Client: A tryptophan sits in one of the helices at this site, on a VOC family protein from Rhodococcus. What surrounds it, and how does my nanobody meet it?

Target: MKPSRVNAVVAVVDVDVDVAWYTTFFGRPADRHLPDLAEWRITGDVALQLVLDPYGAGSSMVALEVDGMVGVLADLEHHDIIPETIIDGTATITDPAGNRVRITALNP

Starting nanobody: QVQLVESGGGLVQAGGSLRLSCAASRRTSNIFQRAWFRQAPGKEREFVAKILSVDGRLTYGDSVKGRFTISRDNAEYLVYLQMDSLKPEDTAVYYCAAGRVYRRGNPESNFDYWGQGTQVTVSS

This is the structural model for those sequences.
């Protein structure tokens, strides 16, 4: 088994609702936006995908490592995206479907 | 914790108008839906209208569609319900509500925070 790409899949109940939120979260529009799928490419081999799956929505968790975490959190707060918790250097944010996005510093 | 407070209720004649307001005690940044419900005497609490914070999408109950308008003022953390062409059957206690998670449908269980309610009475 040698996959060429991997995607983080986030289950949602309404793709357009979560696209609006993740557009603000990433600070840019989705690279793909279909009725049942949206995608932000993080690297050539890694993407985050929103998938219409009302049954699985709210159960997804994605961990993101970022440069300049203090500045990232400040920019998110400026856009009214505030972590529910910040514990031991991990900020946890809930998306509109109830999924968790964890943010940590790339180089602590 | 978000505290919600309704205002603007009262007595009005049929065909009249009222505007309800819902104030939040603080920033509602992690609130994805704001809504109005109502409960008439002897009836179940019913969905009236909601607005989504992320894209402003509006949803109305069938009995109020075309007569009621939900709107918001994000700078003041306010949500409004403009009620026009009021009928005696619109008489109810009106509640504002807020949900931390978006789910399809409009059952009460989709909403986490509730106001205490404001009475609207529409006379013949």
């Amino acid at each position: 088994m040698k996959p060429s790409r991997v995607n983080a899949v986030v289950a949602v109940v309404d793709v357009d609702v979560d696209v609006a939120w993740y557009t603000t979260f990433f600070g840019r529009p989705a690279d793909r936006h279909l009725p049942d799928l949206a995608e932000w490419r993080i690297t050539g081999d890694v993407a985050l995908q929103l998938v219409l799956d009302p049954y699985g929505a709210g159960s997804s968790m994605v961990a993101l490592e970022v440069d300049g975490m203090v500045g990232v959190l400040a920019d998110l707060e400026h856009h009214d995206i505030i972590p529910e918790t910040i514990i031991d250097g991990t900020a946890t944010i809930t998306d509109p479907a109830g999924n968790r996005v964890r943010i940590t510093a790339l180089n602590p | 914790q978000v505290q919600l407070v309704e205002s603007g209720g009262g007595l009005v004649q049929a065909g009249g108008s009222l505007r309800l307001s819902c104030a939040a005690s603080r920033r509602t940044s992690n609130i994805f839906q704001r809504a109005w419900f109502r409960q008439a005497p002897g009836k179940e609490r019913e969905f009236v209208a909601k607005i989504l914070s992320v894209d402003g999408r509006l949803t109305y109950g069938d009995s109020v569609k075309g007569r009621f308008t939900i709107s918001r003022d994000n700078a003041e953390y306010l949500v409004y319900l403009q009620m026009d062409s009021l009928k005696p059957e619109d008489t109810a206690v009106y509640y504002c509500a807020a949900g931390r998670v978006y789910r399809r449908g409009n059952p009460e269980s989709n909403f986490d925070y509730w106001g205490q309610g404001t009475q609207v009475t529409v006379s013949s």

Consultant: Every structure and every change in binding here comes from computer prediction, with nothing measured at the bench. Numbering runs sequentially along each chain, without an antibody scheme.

The tryptophan is the target's W21, in a largely nonpolar patch with V17, A20 and P96. The binder's F32 rests against W21, D95 and P96, and its V54 against A20 and W21. Its Y102 lies along V13, D14, V17 and P96, with a backbone-to-backbone hydrogen bond to P96. Binder arginines R27, R57 and R100 pair with the target's D80, D14 and E84, respectively.

Client: What does V101M do in CDR3?

Consultant: It is a predicted gain, and becomes the reference. Valine sits against the target's A97 and G98, whereas methionine only brushes those two and P96. The binder also loses R27's salt bridge to D80 and R104's hydrogen bond to the V13 backbone. A flexible side chain may suit this shallow surface, but the contacts don't explain the gain.

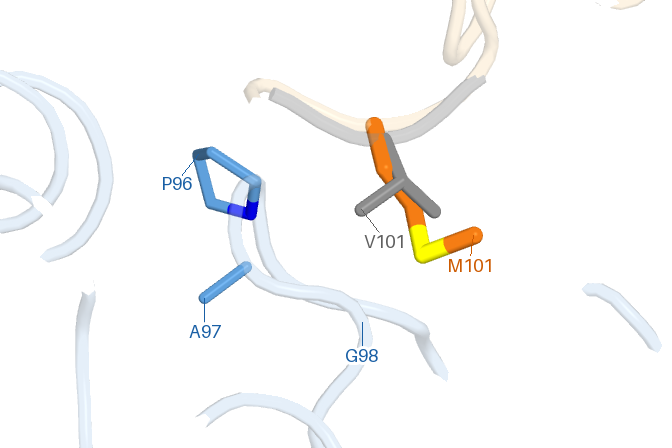
V101M beside P96, A97 and G98, with the old side chain gray, the new one orange and target residues blue. The close-ups each come from a single predicted structure, whose polar contacts are dashed; some don't hold up in repeat predictions, and the text doesn't count them.

Client: And F32I/D55M/R57N, across CDR1 and CDR2?

Consultant: That variant is predicted to bind far more weakly, and the model cannot place it reliably. In the reference, F32 contacts the target's W21 and P96, R57 pairs with D14, and D55 has no consistent partner. Isoleucine removes a ring and asparagine a positive charge. Either could matter, but the three swaps can't be separated.

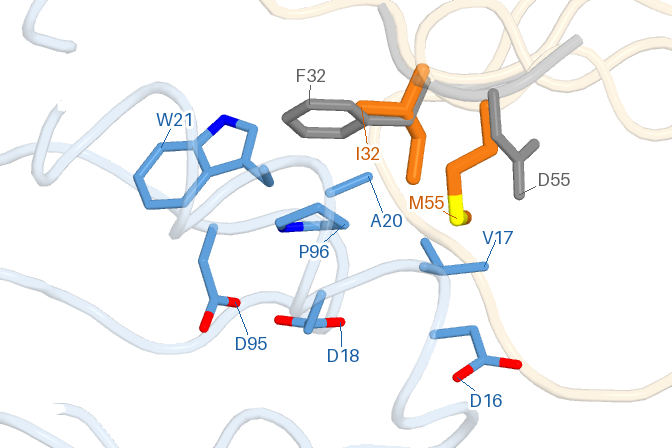
F32I and D55M laid onto the reference pose, near the target's V17, A20, W21 and P96.

Client: How about S29G in CDR1?

Consultant: It is about level by the score, so the reference stays. Serine has no lasting contact, and glycine just grazes the target's D80. The binder's R27 regains its salt bridge to D80 and V54 meets A20, without a net predicted benefit. Extra contacts need not make a better design.

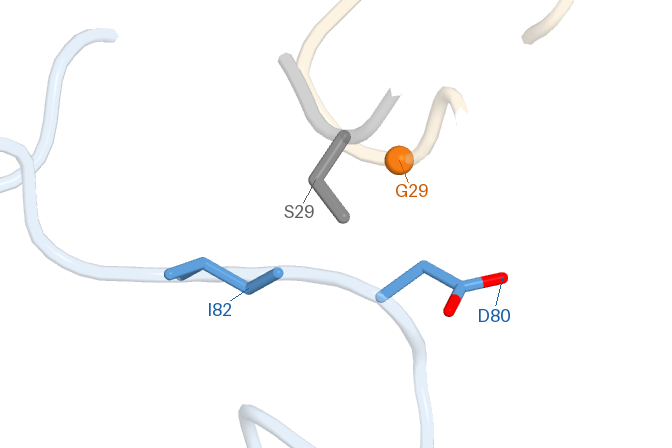
S29G with the target's D80 and I82.

Client: What happens with F32D/Y102K?

Consultant: It is expected to reduce affinity sharply, and no dependable pose emerges. Two aromatic residues become charged: F32, which lies against the target's W21 and P96, and Y102, which covers V13, D14 and V17. Lysine might conceivably pair with D14, but charges shed water reluctantly and probably fit this mostly nonpolar surface poorly.

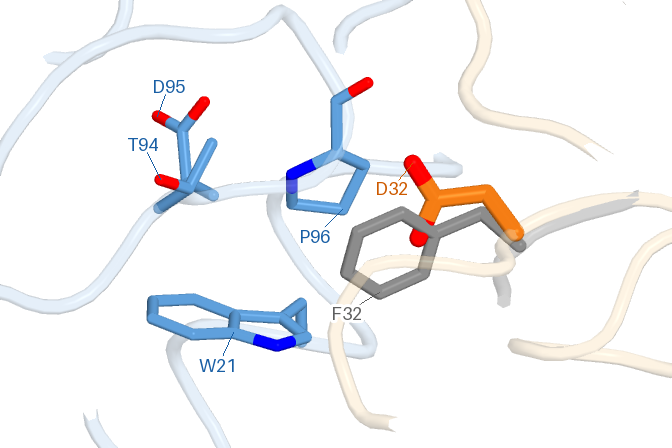
F32D laid onto the reference pose, beside the target's W21, T94, D95 and P96.

Client: What about D55G alone, in CDR2?

Consultant: A large predicted loss, with the binder's placement left uncertain. D55 makes no steady contact with the target, so no broken interaction accounts for it. Glycine allows more backbone freedom, which may unsettle this version of the loop, though that is only an inference.

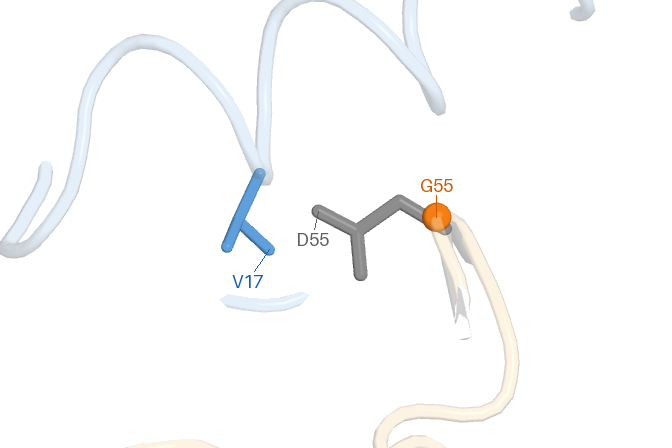
D55G laid onto the reference pose, near the target's V17.

Client: And F32L on its own?

Consultant: By the model, it is much less likely to bind, and it has no trustworthy pose. Leucine is still hydrophobic, but it lacks the broad, flat face that phenylalanine presents to the target's W21 and P96. This particular reference seems to depend on that packing.

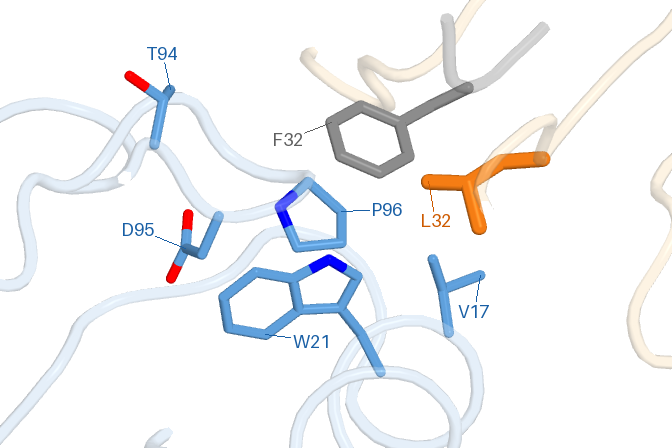
F32L among the target's V17, W21, T94, D95 and P96.

Client: How does V54L/D55M fare?

Consultant: It is far inferior by the score, with no convincing docking. The binder's V54 touches the target's V17 in the reference. Leucine changes the size and branching there, while methionine removes the neighboring charge. Greater hydrophobicity alone apparently isn't enough, though I can't tell which swap is responsible.

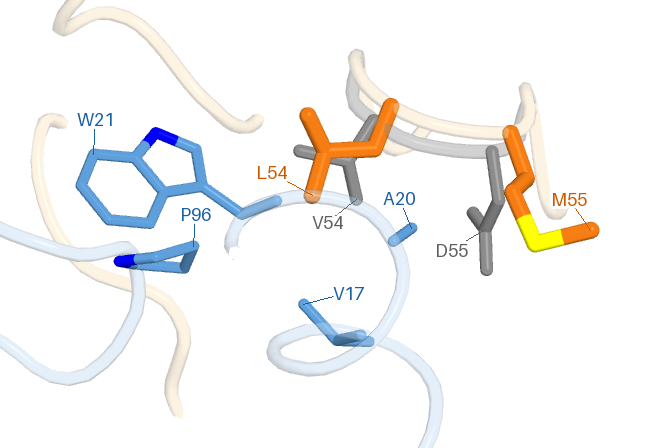
V54L/D55M laid onto the reference pose, by the target's V17, A20, W21 and P96.

Client: What does N30F/F32R give in CDR1?

Consultant: Much weaker predicted binding, and the model settles on no clear arrangement. The binder's N30 only skims the target's D80, and phenylalanine offers that acid no good partner. Arginine at 32 brings a charge to the spot facing W21 and P96. It can stack on tryptophan in principle, but nothing here supports that.

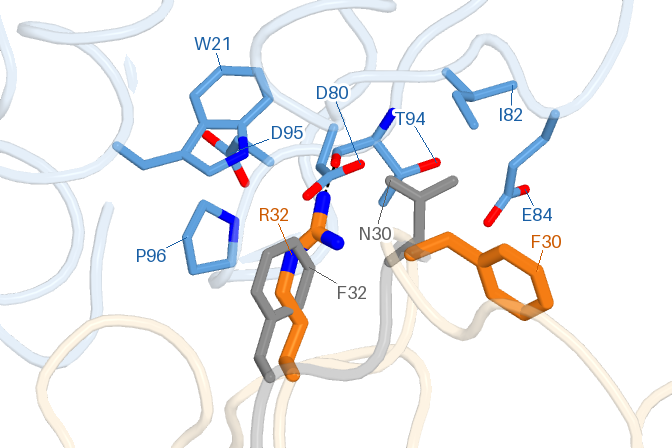
N30F/F32R with the target's W21, D80, I82 and P96.

Client: And N30L/L52E/V54I?

Consultant: That is expected to reduce affinity greatly, again without a reliable pose. The binder's L52 and V54 both lean on the target's V17. Isoleucine is a modest change, but glutamate puts a negative charge against a nonpolar side chain, while N30L removes a polar group near D80. I suspect the glutamate, although it isn't isolated.

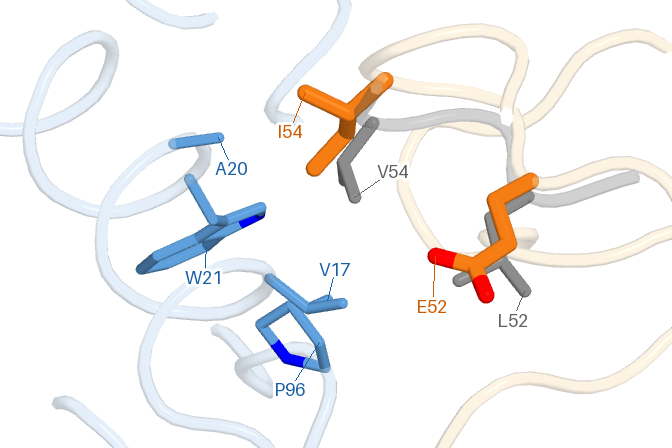
L52E and V54I near the target's V17, A20, W21 and P96.

Client: What about D55G/R100I?

Consultant: It is far inferior by the score, and its position on the target is unresolved. Neither original residue has a steady contact in this reference, although R100 pairs with the target's E84 in the starting design, which isoleucine cannot do. D55G alone already brings a large predicted loss, so this says little about R100I.

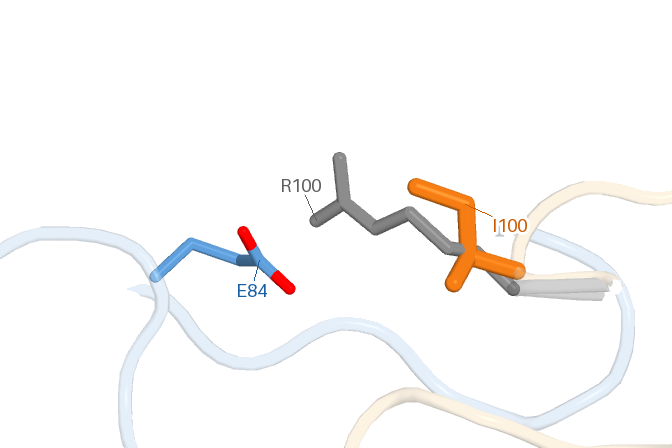
R100I laid onto the reference pose, beside the target's E84.

Client: How does S29G/V54Y/D55G come out?

Consultant: It is predicted to bind much more tightly, and all three swaps enter the reference. Where V54 touches the target's V17, Y54 packs against A20, W21, T24 and I81, and hydrogen-bonds to the backbone of H79 and D80. Tyrosine suits such a spot, with a ring for the nonpolar surface and a hydroxyl for the backbone beyond it.

G29 lightly touches the target's D80 and I82, and G55 grazes A20. The binder's N30 gains a backbone-to-backbone hydrogen bond with D80 and packs against I82, while R27 pairs with D80 again.

Separately, S29G is neutral and D55G a large predicted loss, which points toward the tyrosine. But V54Y is not isolated, and the glycines may give it room to settle.

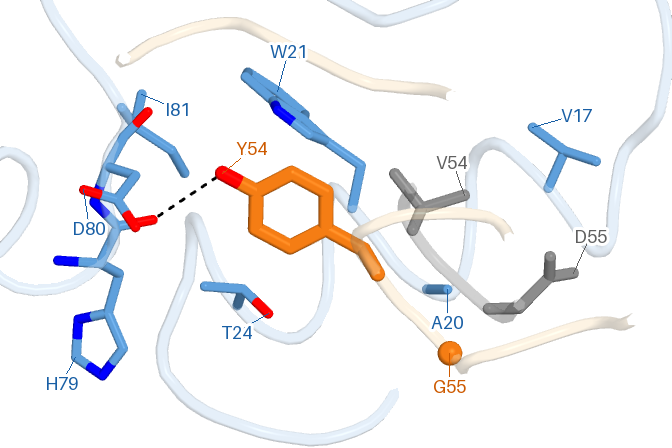
V54Y and D55G with the target's A20, W21, T24, H79, D80 and I81.

Client: From there, what does G29L/F32E/G55L do?

Consultant: It brings a large predicted loss, and no credible pose. Both glycines lie close to the target, G29 by D80 and I82 and G55 by A20, so leucines could crowd them. Glutamate also puts a charge where F32 now meets V17 and P96. Any of the three could contribute.

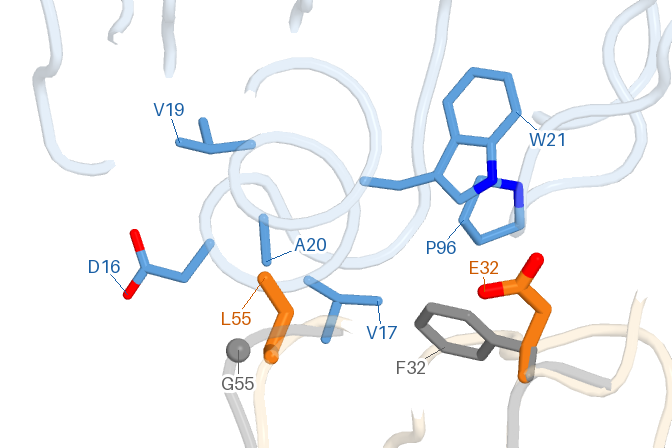
F32E and G55L laid onto the reference pose, near the target's V17, A20, W21 and P96.

Client: And F32L/R104K?

Consultant: This pair is expected to enhance affinity, and both swaps are carried forward. L32 keeps the contact with the target's P96 but gives up V17. K104 touches V13 and P54 more lightly than arginine does. The binder's framework Y77 now packs against D80 and hydrogen-bonds to it, while R27 loses its salt bridge there.

F32L alone is a large predicted loss on the earlier reference. Perhaps the ring is dispensable once Y54 covers W21, but R104K comes with it, so neither swap gets sole credit.

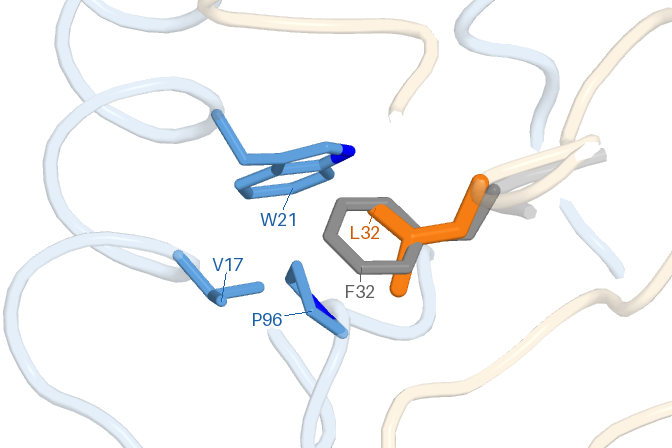
F32L beside the target's V17, W21 and P96.

Client: What comes of G29R/Y102W?

Consultant: The variant is much less likely to bind, by the model, and adopts a different pose. R29 finds no stable partner, despite the target's D80 lying near G29 in the reference. W102 leaves the tyrosine's place along V13, D14, V17 and P96, instead packing against I82 and making a backbone hydrogen bond with E84. The larger ring may not fit the original spot, or arginine may dislodge CDR1.

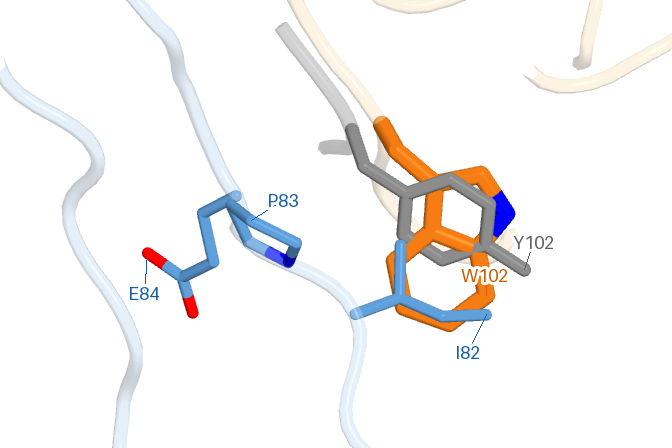
Y102W by the target's I82, P83 and E84, with the old binder laid onto the new pose.

Client: What about G29L/R100K?

Consultant: It is predicted to bind far more weakly, with no well-defined complex. R100 forms a salt bridge with the target's E84 in this reference. Lysine keeps the charge but has less reach and fewer hydrogen-bond donors. Leucine at 29 may also crowd D80 and I82, so the arginine isn't shown to be essential.

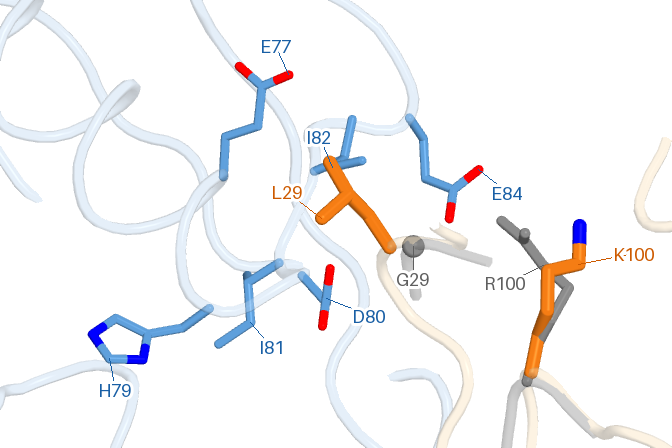
G29L/R100K laid onto the reference pose, near the target's D80, I82 and E84.

Client: And R57N/M101V?

Consultant: Expect a steep drop in predicted affinity, with the docking in doubt. Asparagine cannot keep R57's salt bridge to the target's D14. Valine replaces the methionine resting on G98, undoing an earlier predicted gain. Both are plausible costs, and their shares are unknown.

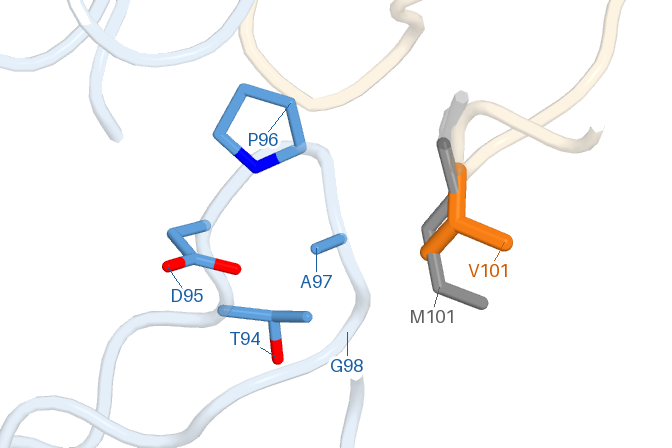
M101V alongside the target's T94, D95, P96, A97 and G98.

Client: How does G29K/Y54V fare?

Consultant: It is far inferior by the score, and the model finds no pose it trusts. Valine is too short to match Y54's packing across the target's A20, W21, T24 and I81, and has no hydroxyl for the H79 and D80 backbone. That fits a central role for the tyrosine, though lysine also adds bulk where G29 approaches D80 and I82.

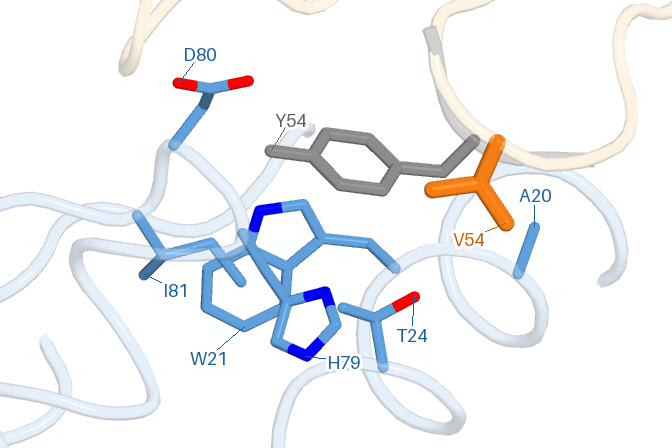
Y54V laid onto the reference pose, with the target's A20, W21, T24, H79, D80 and I81.

Client: Which design is best overall?

Consultant: The one carrying S29G/F32L/V54Y/D55G/V101M/R104K. It is far superior to the start by the score, and its predicted interface is confident.

Final nanobody: QVQLVESGGGLVQAGGSLRLSCAASRRTGNILQRAWFRQAPGKEREFVAKILSYGGRLTYGDSVKGRFTISRDNAEYLVYLQMDSLKPEDTAVYYCAAGRMYRKGNPESNFDYWGQGTQVTVSS

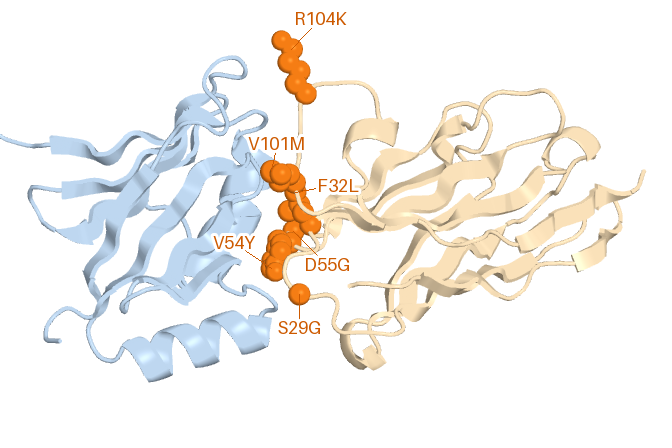
The whole final complex, with the target pale blue, the binder pale orange and side chains that differ from the start as orange spheres.

Client: So what does this target want from a binder?

Consultant: The predictions favor two tyrosines. The binder's Y54 covers the target's A20, W21, T24 and I81 while bonding to the H79 and D80 backbone. Its Y102 lies along V13, D14, V17 and P96, with a backbone bond to P96.

Around them, the model favors nonpolar binder residues: L52 on V17, L32 on P96 and M101 on G98. The target's acids take polar partners, with R57 at D14, R100 at E84, and N30 and Y77 at D80. N30 also holds I82.

The predictions argue against charges at binder positions 32, 52 and 102, tryptophan at 102, bulk at 29 or 55, and giving up the arginines at 57 and 100, although all of that rests on combined swaps. Context matters too: D55G and F32L are each a large predicted loss alone, and are favored only in combinations that include Y54.